# Side-chain recognition between a minibinder and a bacterial glutathione peroxidase

The target was a bacterial glutathione peroxidase.

Target sequence: MSIYSISVQLQDQSFSTLENYSGDVLLIVNTATGCGFTPQYAGLQDLYTTYHSKGFHVLDFPCNQFNEQAPGSDDDINTFCALHYDTTFPRFHKVDVNDENAAPLFTFLKDAKGGLLNDDIKWNFTKFLVNRQGQVIKRYAPQTDPKSIAKDIEALL

Starting binder sequence: SLKKMLLRQLKIRSLPQFKRFAKTAKKMLDKGGTEKDKKMISNIVKNVDKFKTKEALEKFIKSQQ

All structures and binding outcomes described here were predicted by computer, not measured.

## The second helix against target Thr79

The first mutant carried Thr24→Pro in the binder's second helix, where the threonine packed against target Thr79. It ranked about level with the starting design, which remained the incumbent, or best design so far. The mutant could not be placed on the target with confidence. Proline tends to disrupt helices, but without a reliable structure the unchanged ranking said little about how well it was tolerated.

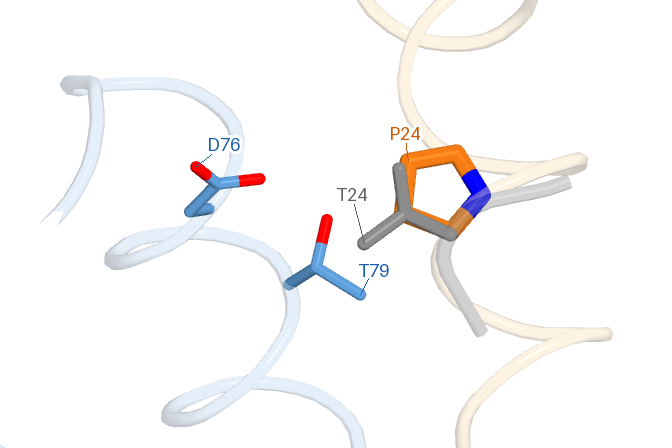
Thr24→Pro beside target Asp76 and Thr79, with the old side chain in gray, the new one in orange and target residues in blue. These views use one predicted model apiece and draw its polar contacts as dashes; the text counts only contacts that most of the models share.

Thr24→Asn replaced the same threonine lying against target Thr79. Predicted affinity rose, and this mutant became the incumbent. Asn24 kept the packing and formed hydrogen bonds to target Asp76, Thr79 and the backbone of Asp75. An amide can both donate and accept hydrogen bonds, which probably suited this polar, acidic patch. Elsewhere, binder Gln9 gained a hydrogen bond to the backbone of target Thr87 and binder Ile12 settled against target Thr88, while binder Arg13 lost its salt bridge to target Asp75.

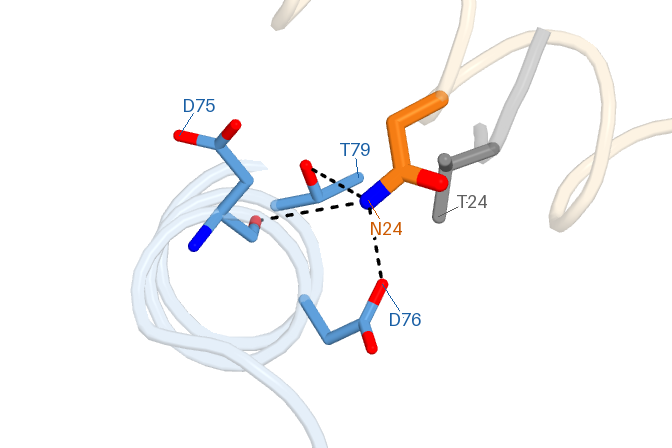
Thr24→Asn with target Asp75, Asp76 and Thr79.

One helical turn away, Phe21→Leu exchanged an aromatic ring that rested on target Thr79 and Ala82. Predicted binding was much stronger, and the change joined Asn24 in the incumbent. Leu21 itself only grazed target Asn78, Thr79 and Ala82, but binder Arg20 now packed against target Asp75 and binder Arg13 against target Asn78, albeit close to the like charge of target Arg91. The smaller side chain may have allowed its neighbors to seat more closely.

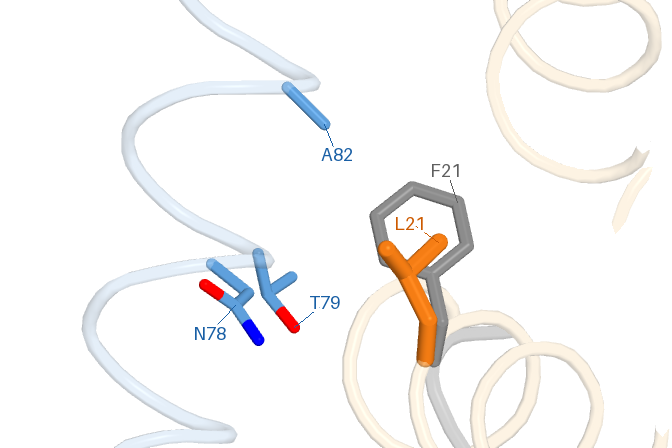
Phe21→Leu with target Asn78, Thr79 and Ala82.

## The first helix and the adjoining loop

Arg8→Leu and Ile12→His were made together in the binder's first helix. Arg8 had formed a salt bridge with target Asp86, and both old residues had touched target Thr88. The mutant ranked far worse than the incumbent. Leu8 lay against Asp86 and Thr88, and His12 still reached Thr88, but the salt bridge was gone, as was the packing by binder Arg13 and Arg20. Leaving a carboxylate beside a hydrocarbon was a plausible cost, although the effects of the two changes could not be separated.

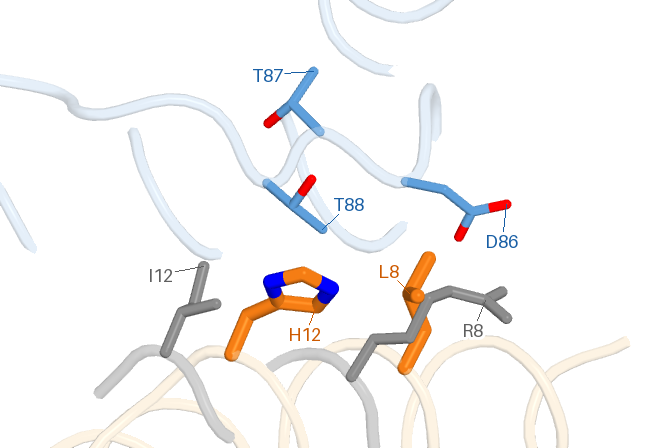
Arg8→Leu and Ile12→His with target Asp86, Thr87 and Thr88.

The next mutant combined Gln9→Glu with Arg13→Ile. Binder Gln9 had packed on target Ala82 and bonded to the backbone of Thr87, while Arg13, in the binder's loop, had lain against target Asn78 near Arg91. Predicted affinity fell steeply, and no dependable binding arrangement emerged. Glutamate lacks the amide's hydrogen-bond donor and would bring negative charge near target Asp86, but the isoleucine could also have been responsible.

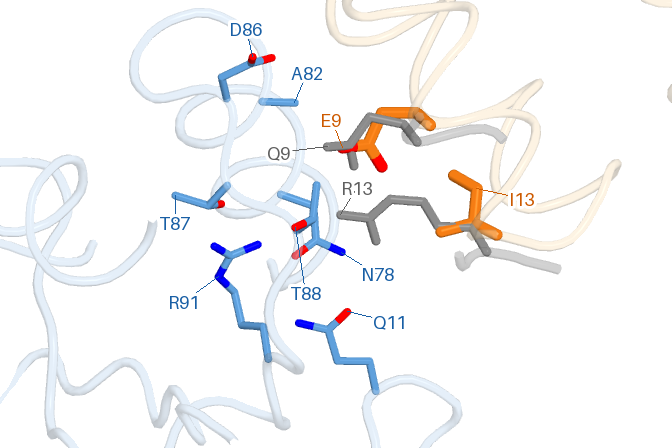
Gln9→Glu and Arg13→Ile with target residues including Asn78, Ala82, Asp86, Thr87 and Arg91.

Leu2→Tyr was paired with Arg13→Lys. The binder's leucine had only brushed target Leu83, and the arginine had packed on target Asn78. Together the changes were predicted to be harmful. Tyr2 made fuller contact with Leu83, and Lys13 kept the contact with Asn78 without the close approach to target Arg91. Both looked favorable, so the contacts did not explain the decline.

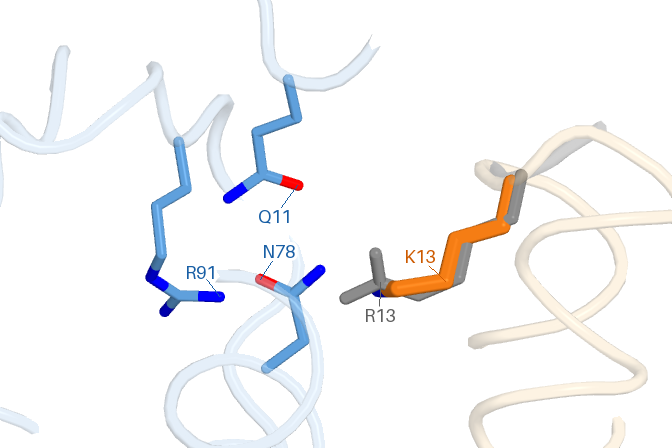
Arg13→Lys with target Gln11, Asn78 and Arg91.

## The acidic patches and the binder's periphery

Arg20→Lys altered a second-helix residue that packed against target Asp75 and formed a salt bridge with it. Predicted binding was weaker than the incumbent's. Lys20 retained both interactions, although binder Arg13 slipped off target Asn78 and binder Met28 came against target Asp76. Positive charge alone appeared insufficient, perhaps because arginine's reach and broad guanidinium group held the binder in a better position.

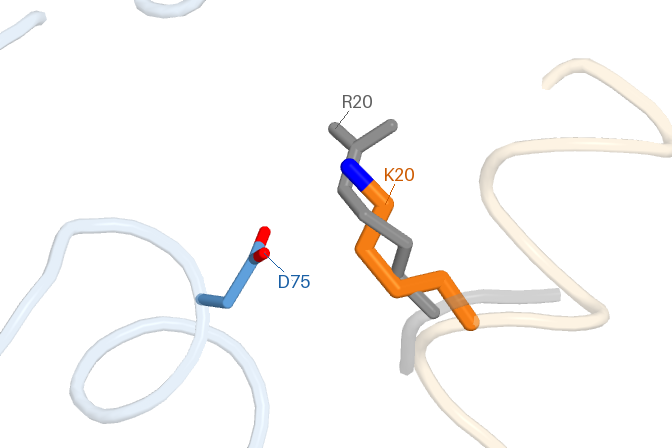
Arg20→Lys with target Asp75.

Lys59→Glu reversed a charge on the binder's fourth helix, at a position with no consistent target contact. The change was predicted to be harmless, though it offered no gain and was not retained. Glu59 also stayed clear of the target, which probably explained the indifference.

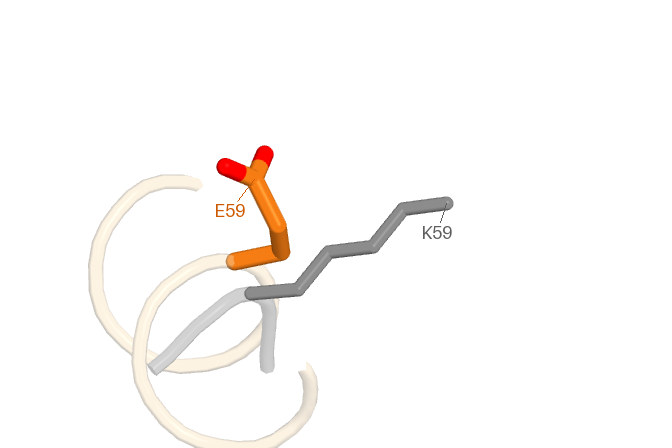
Lys59→Glu, with no target residue near enough to be drawn.

Arg8→Ile changed only the binder arginine that paired with target Asp86 and touched Thr88. Predicted affinity fell sharply. Ile8 made scant contact with either residue and could form no salt bridge. This isolated position 8 as important and suggested that losing the charge pair had also contributed to the earlier result with leucine.

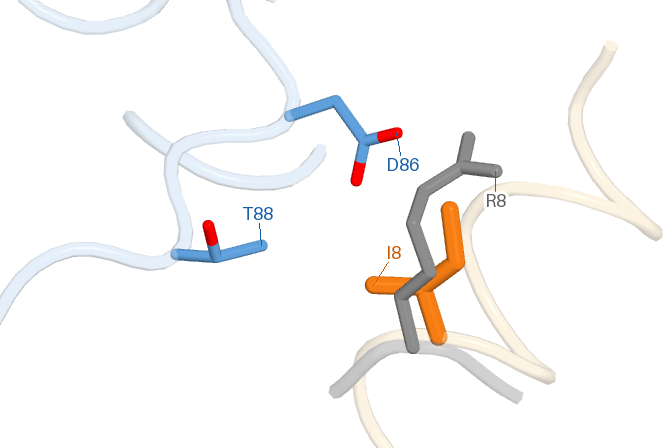
Arg8→Ile with target Asp86 and Thr88.

## Around target Leu83

Leu2→Phe came with Ala22→Leu. Binder Leu2 had been in glancing contact with target Leu83, and Ala22, in the second helix, had no persistent partner on the target. The pair was predicted to be helpful, and both changes entered the incumbent. Phe2 still only skimmed Leu83, and Leu22 made no regular target contact. The interface therefore offered no explanation. Better packing within the binder was possible, but neither change could be credited alone.

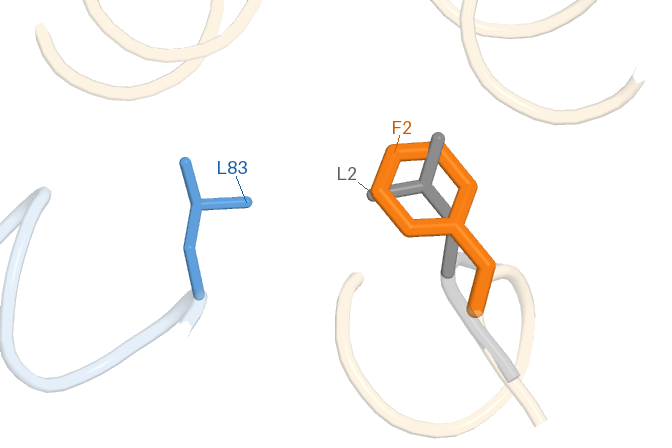
Leu2→Phe with target Leu83.

Met5→Ile and Ile12→Val both affected the binder's first helix. Met5 had stretched across target Ala82, Leu83 and Asp86, and Ile12 had rested on target Thr88. This mutant ranked worse than the new incumbent. Val12 kept its contact, whereas Ile5 touched only Asp86. A shorter, branched side chain may have been unable to cover the hydrophobic surface that flexible methionine reached, though a contribution from valine was not excluded.

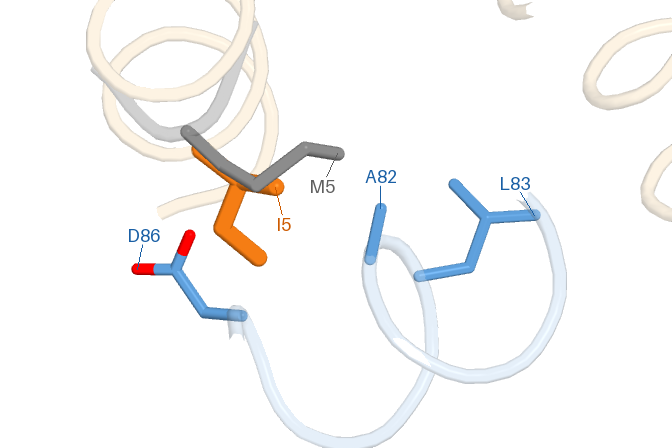
Met5→Ile with target Ala82, Leu83 and Asp86.

## Polar contacts at target Asp76 and Asp86

Asn24→Asp replaced the binder amide that hydrogen-bonded to target Asp76 and packed on Thr79. Predicted binding became much weaker. Asp24 still lay against Thr79, but the hydrogen bond gave way to a close approach between negative charges. Since asparagine and aspartate are nearly identical in shape, the likely causes were repulsion and the missing donor.

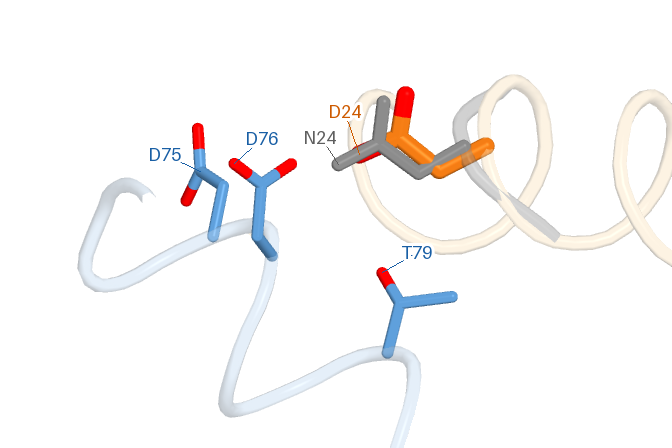
Asn24→Asp with target Asp75, Asp76 and Thr79.

Gln9→Tyr was made where the incumbent's glutamine packed on target Ala82 and formed hydrogen bonds to Asp86 and the backbone of Thr87. The change was predicted to be very harmful, and the resulting complex was too uncertain for contacts to be assigned. A bulky, rigid ring probably could not reproduce the amide's bonding geometry.

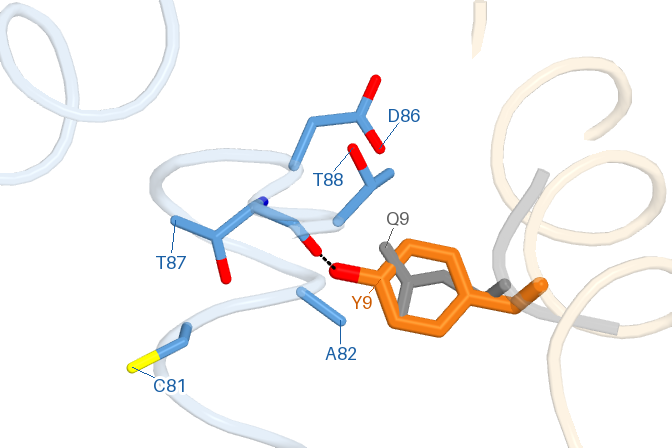
Gln9→Tyr with target residues including Ala82, Asp86, Thr87 and Thr88.

Gln9→Thr was combined with Met28→Asn. Besides that glutamine's contacts with target Ala82, Asp86 and Thr87, the changes involved a second-helix methionine packed against target Thr79 and Leu83. The mutant ranked far below the incumbent, again without a trustworthy position on the target. Threonine may have been too short to make the glutamine's bonds, and asparagine too polar to lie against Leu83. Either could have accounted for the loss.

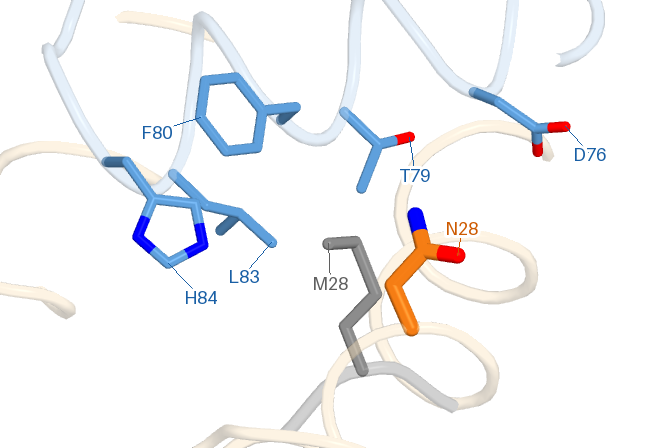
Met28→Asn with target residues including Thr79, Phe80, Leu83 and His84.

## Target Asp75 and the far end of its helix

Arg20→His exchanged the binder's salt-bridge partner for target Asp75. Predicted affinity dropped a long way. His20 packed against Asp75 and hydrogen-bonded to it, but formed no salt bridge. As with lysine, binder Arg13 left target Asn78 and binder Met28 met target Asp76. A short, mostly neutral ring seemed a poor substitute for arginine's combination of length and charge.

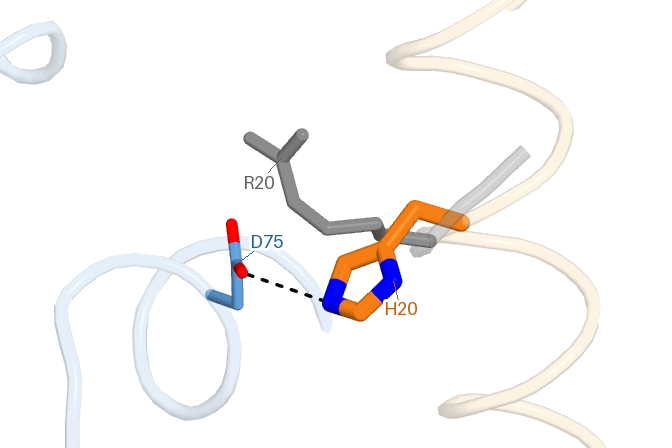
Arg20→His with target Asp75.

Arg20→Met put a long, uncharged side chain in place of the same arginine at target Asp75. Predicted binding was weaker, though the decline was smaller than with histidine. Met20 preserved the packing without the salt bridge, and binder Asn24 lost its hydrogen bond to target Asp76. Taken together, the variants suggested that a long, flexible chain did part of the job, but that the guanidinium group supplied something even lysine could not.

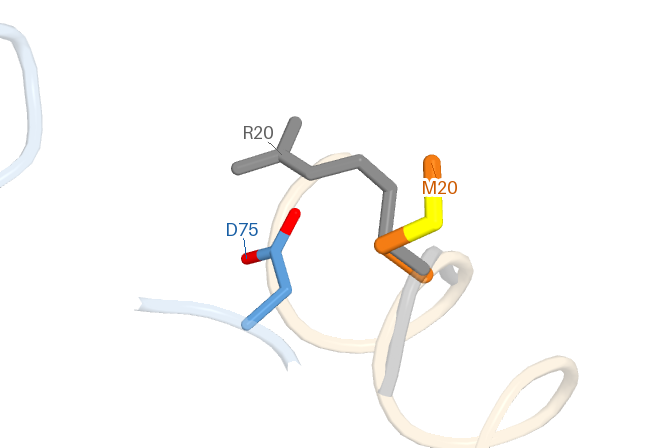
Arg20→Met with target Asp75.

Met28→Phe was made alongside Val48→Lys. Binder Met28 had packed on target Thr79 and Leu83, whereas Val48, in the third helix, had no sustained target contact. Predicted affinity was essentially unchanged, and the incumbent stood. Phe28 kept the contact with Leu83 and traded Thr79 for target His84, while Lys48 remained outside the interface. Position 28 appeared to accept another large hydrophobic residue, unless the two changes had offset each other.

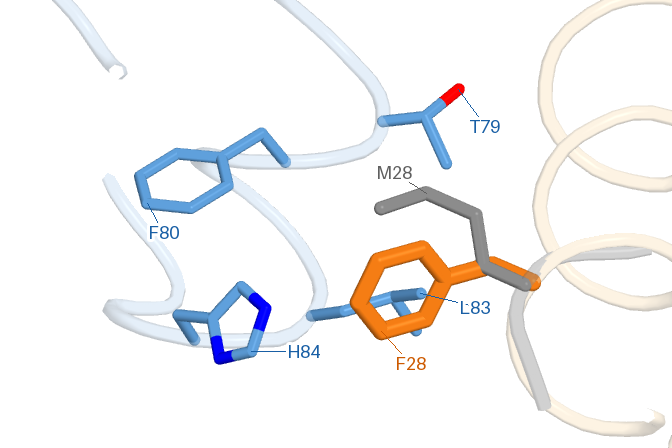
Met28→Phe with target Thr79, Phe80, Leu83 and His84.

## The assembled interface

The best design overall carried Leu2→Phe, Phe21→Leu, Ala22→Leu and Thr24→Asn. It ranked far better than the starting design, and its interface was predicted with confidence.

Final binder sequence: SFKKMLLRQLKIRSLPQFKRLLKNAKKMLDKGGTEKDKKMISNIVKNVDKFKTKEALEKFIKSQQ

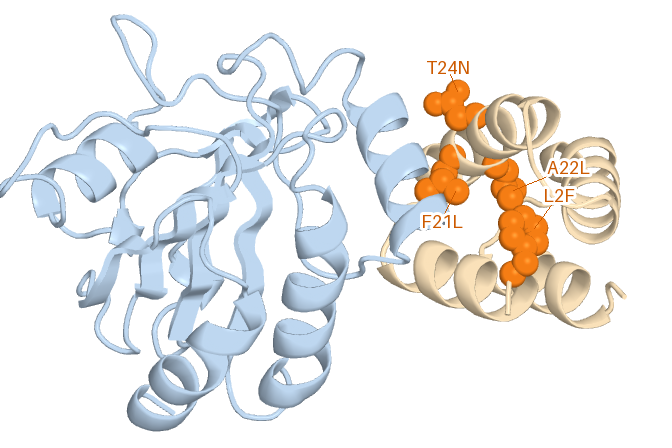
The whole final complex, with the target in pale blue, the binder in pale orange and the side chains that differ from the start as orange spheres.

The predictions favored a binder that covered the target's hydrophobic Ala82 and Leu83 and gave the flanking aspartates specific polar partners. On the first helix, that meant Arg8 paired with target Asp86, and Gln9 bonded to Asp86 and the backbone of Thr87. On the second, it meant Arg20 paired with target Asp75, and the neutral amide of Asn24 bonded to target Asp76.

Between these anchors, binder Met5, Ala25, Met28 and Leu29 supplied nonpolar packing on target Leu83, with phenylalanine apparently acceptable at position 28. Leucine was preferred to phenylalanine at position 21, and Phe2 with Leu22 was favored as a pair. Binder Ile12, Arg13 and Gln17 met target Thr88, Asn78 and Gln11 respectively, but their individual worth was not established.

The predictions argued against a negative charge at binder position 24, an aliphatic residue at position 8, and lysine, histidine or methionine at position 20. They also favored leaving Gln9 alone, since every mutant that replaced it ranked far worse, although only tyrosine was tested by itself.